Changing a nanobody's interface with a GrpB family protein

The target is a GrpB family protein from the Terrabacteria group.

Target sequence: MPGLAAKPVIDIQISVASLEATDAFLGPLTDMGLVYRADNPERTKRYFREPPGQRRTHVHVRQLGSFSQQFPLLFRDYLRCHLSAANEYAAAKRHCAAKFRNDRPGYVQAKDAFVWDIIRRADAWAQHTGWTPGPSDA

Starting nanobody, numbered sequentially along the chain: QVQLVESGGGLVQSGDSLRLSCTASGRISNFLFIGWYRQAPGKRRELVADIFTPDEKIYADSVKGRFTISRDNTKDTVYLQMNSLKPEDTAVYYCNAGDRSTSEEYWGKGTQVTVSS

A model of the two together, with the target as the first chain:
């Protein structure tokens, strides 16, 4: 069937000096038509969505240099350097997907547990090696 | 290669308690998860309780508040404390574990739990 491609989601990352200085981003973003999701439970970011009927757009506003900004890069780099941890992560994802096929809350709970275990190891590695987000992270 | 041996099943009355044990032939600290499934006659096998590394416990809704999973790494044993048992808990209970570094899964032979009214 020609023309039946899945719609892409636009995913925008914005870095600000402070999440507590909401005047710096809330007005400008809502003036552009984005909808602030104040009910988002993750307090290490602010979250905005597209107006109704427009292309799916996820806007994440994070504090520069925060753990929330650096975490995905640290997680990726740790796994790229540690084959055994990468194998554990792949195995854990497969086990959890099979065990919780019809139980989204159970899947999230189990996934969060092993992701945090890996993050603690990655953080220790970063402290030991002096890891920083690299300029080669394109 | 890893063996899981369940024990502690039996016949009890509604409202009673029972404690199941599962002993592994290897170190349970090397598992990603270890826990319990059950299968009643004519039904699919269902998850009862699990411990995911490092120590996240997950329970089926039907047993929350009544069952408690725990482990003793020095004995390589996982326990299922089953309180306030109901006839609906009647099943074969199986110990299940997954290897931490591979996709291998292990199953015990099961232990029968029968709850009469």

All structures and binding effects described here were predicted by computation rather than measured in a laboratory.

The first candidate changed L to M at position 32, in the binder's CDR1, where leucine lay against target A92 and H95. The change was predicted to stabilize the complex and entered the baseline. Methionine kept both contacts and added target E88 and F114, while binder T53 also met F114. The longer, more flexible side chain probably fitted this helical surface more fully.

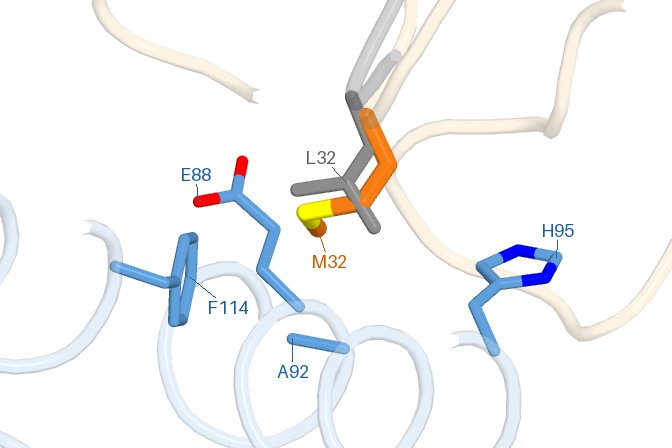
L to M at position 32 near target E88, A92, H95 and F114, with the old side chain gray, the new one orange and target residues blue. Throughout, dashed lines are the polar contacts of just the one model drawn; the text goes by what most predictions agree on, which may be fewer bonds.

The next candidate combined F to Q at position 33 with S to H at position 103, in CDR3. Binder F33 rested on target H95 and K99, while S103 only grazed target R94 and H95. The pair was far inferior by the score, and no reliable binding mode emerged. Losing the aromatic ring may have been costly, but histidine could also have crowded the site.

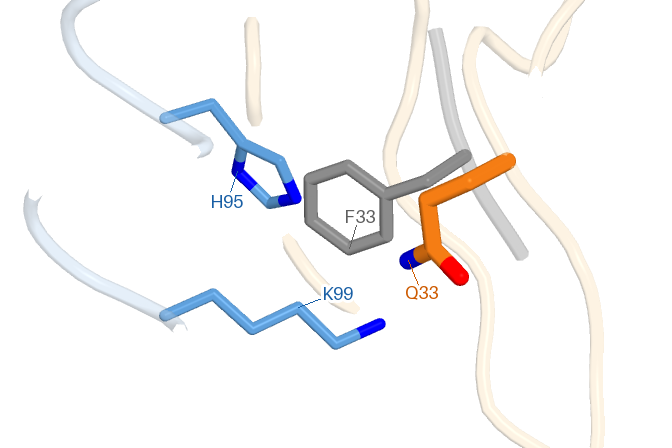
F to Q at position 33, beside target H95 and K99.

Three changes followed together: T to E at position 53 and I to T at position 58, both in CDR2, and N to H at position 96, in CDR3. Binder T53 touched target F114, I58 covered target F100, Q109 and A110, and N96 hydrogen-bonded to target K99. This set was predicted to destabilize the complex severely, leaving its geometry uncertain. Added polarity beside two target phenylalanines was a plausible cause, as was disturbing the hydrogen bond.

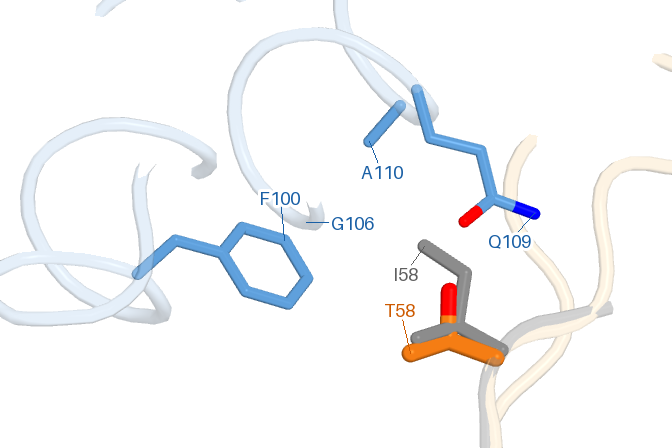
I to T at position 58, overlaid on the earlier pose, with target F100, G106, Q109 and A110.

Another candidate paired F to Y at position 33 with P to N at position 54. Binder F33 contacted target H95 and K99, and P54, in CDR2, sat against target D117. By the score it was greatly inferior, and it could not be placed with confidence. The added hydroxyl may have lacked room, or asparagine may have loosened the loop.

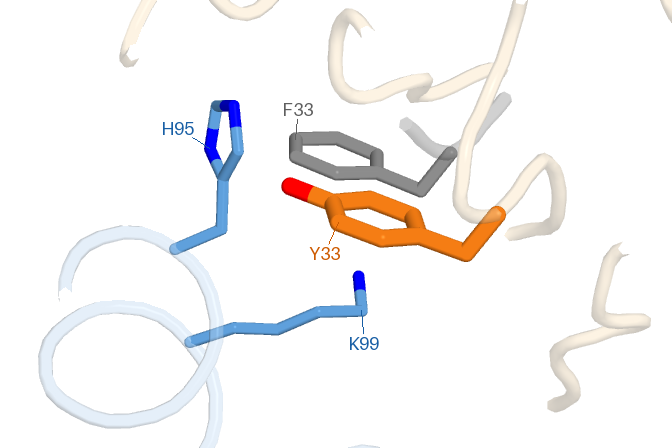
F to Y at position 33, with target H95 and K99.

Next came D to M at position 50 and I to V at position 58, both in CDR2. Binder D50 formed a salt bridge with target K99, and I58 lay across target F100, Q109 and A110. The prediction was a less stable complex. Methionine still touched K99, whose salt bridge passed to binder E105, but valine reached only F100. The shorter side chain may have left a gap, although the two effects were not separated.

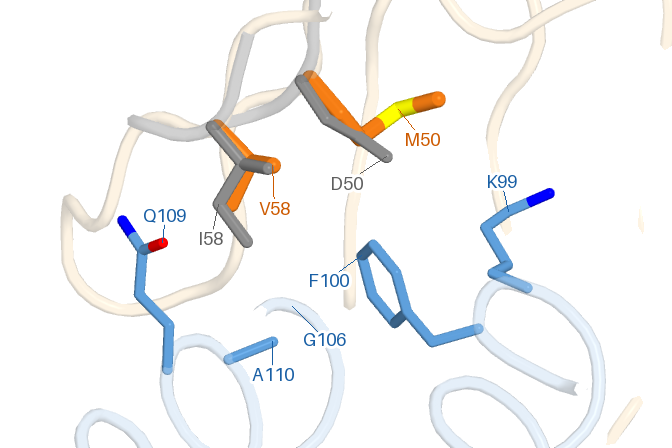
I to V at position 58 and D to M at position 50, near target K99, F100, Q109 and A110.

A further candidate carried E to K at position 56, in CDR2, and S to D at position 103. Binder E56 hydrogen-bonded to target Q109 and touched A113, whereas S103 brushed target R94 and H95. It proved inferior by the score. Aspartate gained a salt bridge to R94, but Q109 lost its hydrogen bonds to position 56 and the binder's K57 backbone, as well as its contact with binder I58. Those losses apparently outweighed the new charge pair.

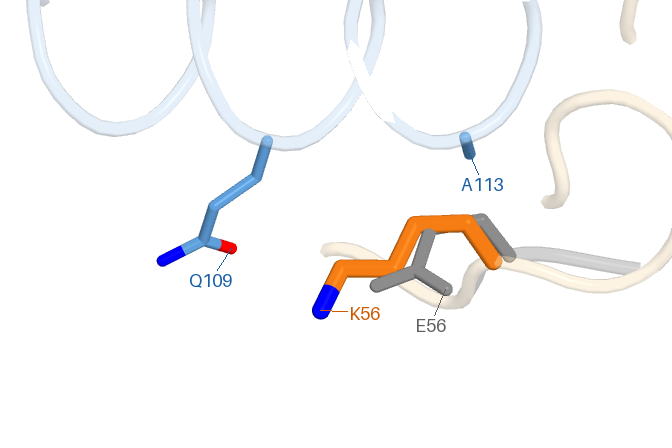
E to K at position 56, beside target Q109 and A113.

T to P at position 53 was then tried alone, replacing the threonine that touched target F114. It was predicted to destabilize the complex greatly, and no dependable pose was found. With proline already at binder position 54, two in a row may have forced an unsuitable loop shape.

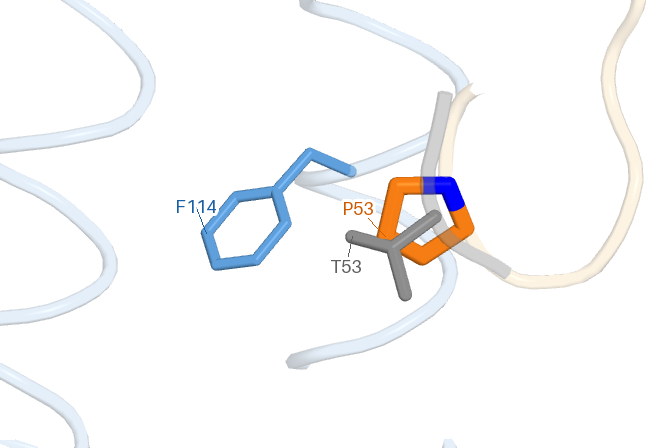
T to P at position 53, overlaid on the earlier pose, with target F114.

The following candidate joined D to N at position 50 with F to W at position 52, in CDR2. Binder D50 paired with target K99, and F52 nestled among target C96, K99, F100 and A110. This combination was superior by the score, and both changes joined the baseline. Tryptophan kept those contacts and added target H95, while asparagine merely skimmed F100. Target K99 gained packing from binder Y37 and a salt bridge from binder E105. The larger ring likely filled the space better while E105 compensated for the lost charge, though neither change was tested alone.

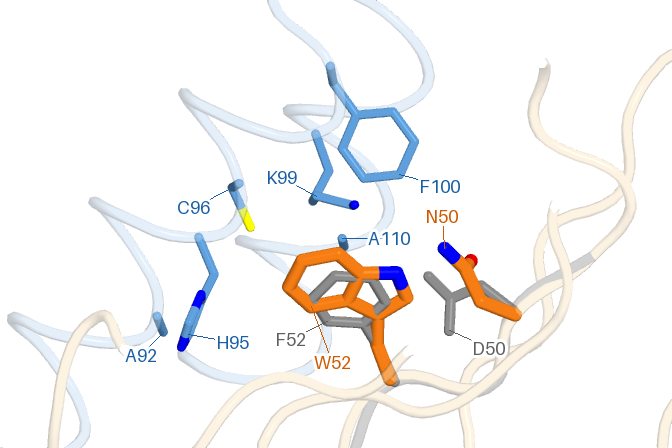
F to W at position 52 and D to N at position 50, among target H95, C96, K99, F100 and A110.

The next candidate brought together T to P at position 53, P to L at position 54 and S to G at position 103. In the baseline, T53 touched target F114, P54 touched target A113 and D117, and S103 touched target R94. The three were predicted to stabilize the complex and were all carried forward.

Binder P53 now lay on target A113, F114 and D117. Binder L54 reached target I10, R55, W116, D117 and R120, with a backbone hydrogen bond to R55, and G103 made one to target H95. Binder W52 gained target F114, while M32 exchanged target E88, H95 and F114 for A91. Proline at 53 may have suited a loop that no longer had proline at 54, but other positions had changed too, so the credit belonged to the combination.

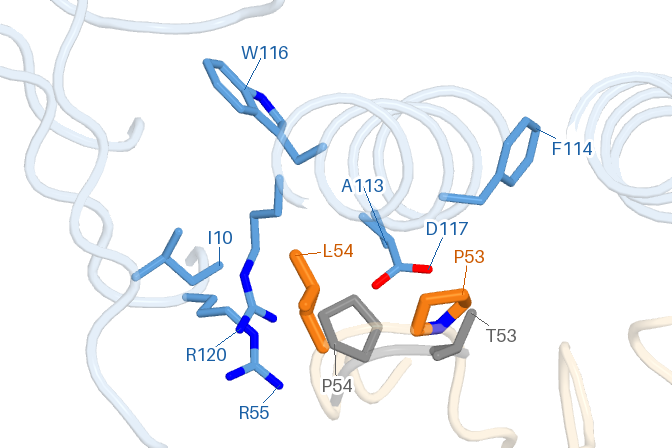
P to L at position 54 and T to P at position 53, with the old binder overlaid on the new pose, near target I10, R55, F114, W116 and D117.

M to L at position 32 was then combined with E to K at position 56. Binder M32 touched target A91 and A92, and E56 contacted target A113 and hydrogen-bonded to Q109. The score rated this candidate far inferior. The binder shifted, with leucine now on target D123 and lysine just reaching target T132, and the backbone hydrogen bonds from binder L54 and K57 disappeared. The changes together seemed to have dislodged CDR2.

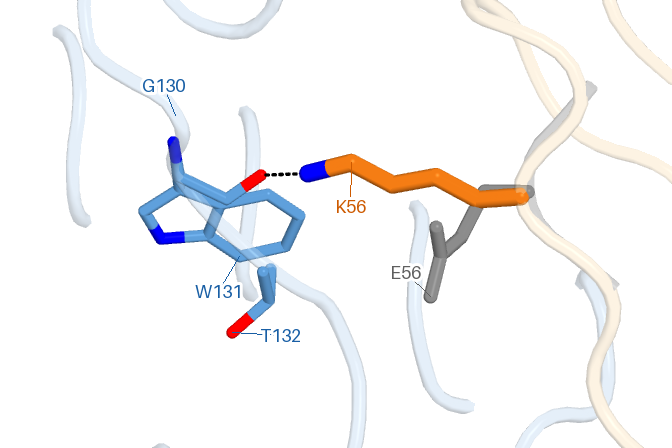
E to K at position 56, with the old binder overlaid on the new pose, near target G130, W131 and T132.

Another candidate made three CDR2 changes: L to W at position 54, D to E at position 55 and I to T at position 58. Binder L54 occupied the patch around target I10 and W116, both L54 and D55 made backbone hydrogen bonds with target R55, and I58 covered target F100, Q109 and A110. A large destabilization was predicted, with no trustworthy arrangement of the partners. Tryptophan may have been too bulky or threonine too small and polar, but no single cause could be assigned.

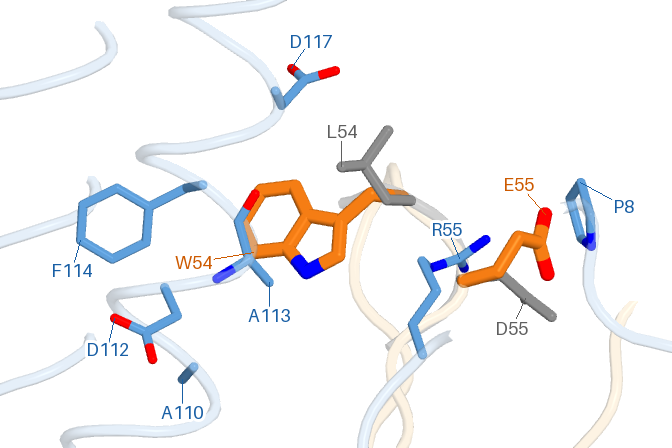
L to W at position 54 and D to E at position 55, overlaid on the earlier pose, near target P8, R55, A113, F114 and D117.

E to K at position 56 was next tested by itself, replacing the glutamate that met target Q109 and A113. It was far inferior by the score. Lysine kept both contacts and even a hydrogen bond to Q109, yet the backbone bonds from binder L54 to target R55 and from binder K57 to Q109 were lost. The K57 bond vanished in every candidate with this lysine, suggesting that the charge reversal unsettled the surrounding loop.

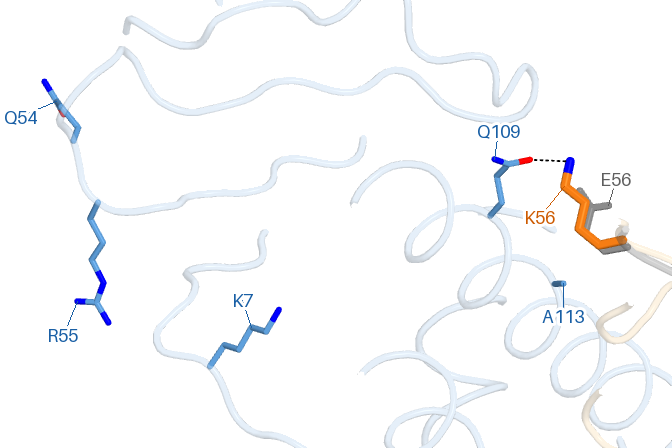
E to K at position 56, with target K7, Q54, R55, Q109 and A113.

P to A at position 53 replaced the ring lying on target A113, F114 and D117. The complex was predicted to be much less stable. Alanine touched the same residues, while binder W52 traded target F114 for K99 and binder I58 gained target G106. These modest differences did not explain so large an effect, so proline's rigidity may have mattered in this version of the loop.

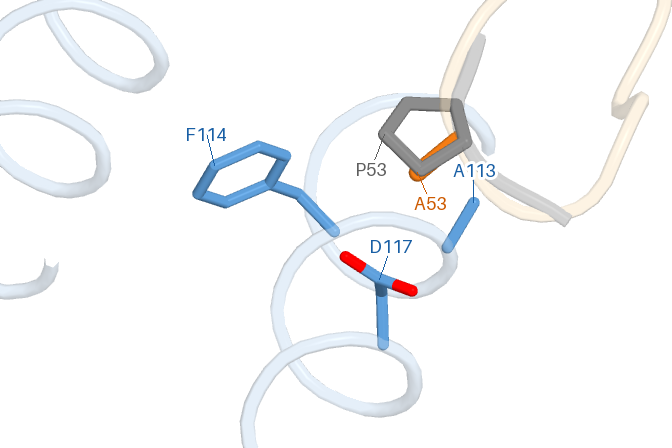
P to A at position 53, against target A113, F114 and D117.

A further candidate combined W to F at position 52 with L to P at position 54. Binder W52 spanned target H95, C96, F100, A110 and F114, while L54 reached target I10, R55, W116, D117 and R120. The pair was markedly inferior by the score and gave no credible pose. It shrank the ring at 52 and recreated the adjacent prolines at 53 and 54, an arrangement that had fared badly before and was again a likely culprit.

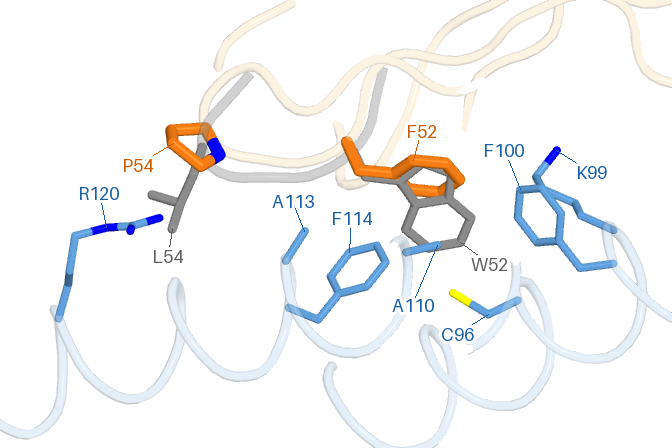
W to F at position 52 and L to P at position 54, near target C96, F100, A110, F114 and R120.

M to P at position 32 replaced the side chain resting on target A91 and A92. This was predicted to destabilize the complex strongly, and the binder's placement became uncertain. Proline's short ring and constrained backbone may have distorted CDR1.

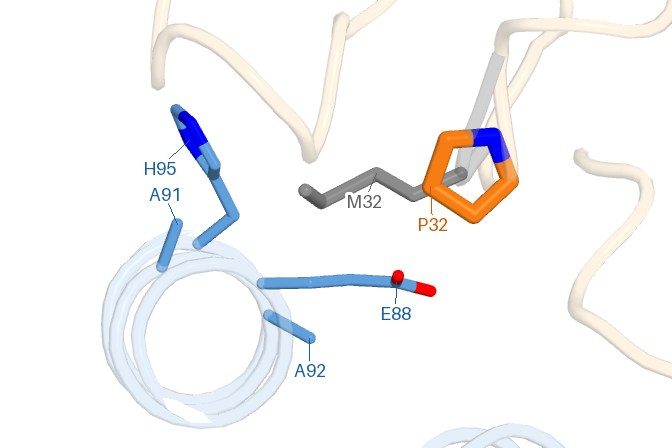
M to P at position 32, overlaid on the earlier pose, with target E88, A91, A92 and H95.

The best design overall was therefore the baseline carrying M32, N50, W52, P53, L54 and G103. It was far superior to the start by the score, although its modelled interface was only moderately confident.

Final sequence: QVQLVESGGGLVQSGDSLRLSCTASGRISNFMFIGWYRQAPGKRRELVANIWPLDEKIYADSVKGRFTISRDNTKDTVYLQMNSLKPEDTAVYYCNAGDRSTGEEYWGKGTQVTVSS

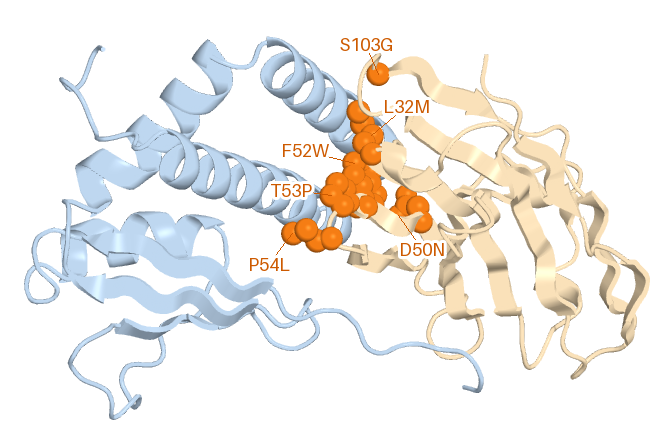
The whole final complex, with the target pale blue, the binder pale orange and side chains that differ from the start as orange spheres.

Against this target, the predictions favor a largely nonpolar CDR2 lying across the helices. That means a large aromatic at binder position 52 between target H95, F100 and F114, proline at 53 followed by leucine at 54 to reach target I10 and W116, and isoleucine at 58 over target F100 and A110. In CDR1, they favor flexible methionine at 32 beside a retained F33.

Around this core, the favored design keeps glutamate at 56 and backbone hydrogen bonds to target R55, H95 and Q109. It also gives target K99 polar partners in binder Y37, N96 and E105, and pairs binder R100 with target E88 and D117. The predictions argue against lysine at 56, proline at 32, alanine at 53 and consecutive prolines at 53 and 54. Replacing F33 or shrinking I58 also looks unfavorable, though those changes were only tried alongside others.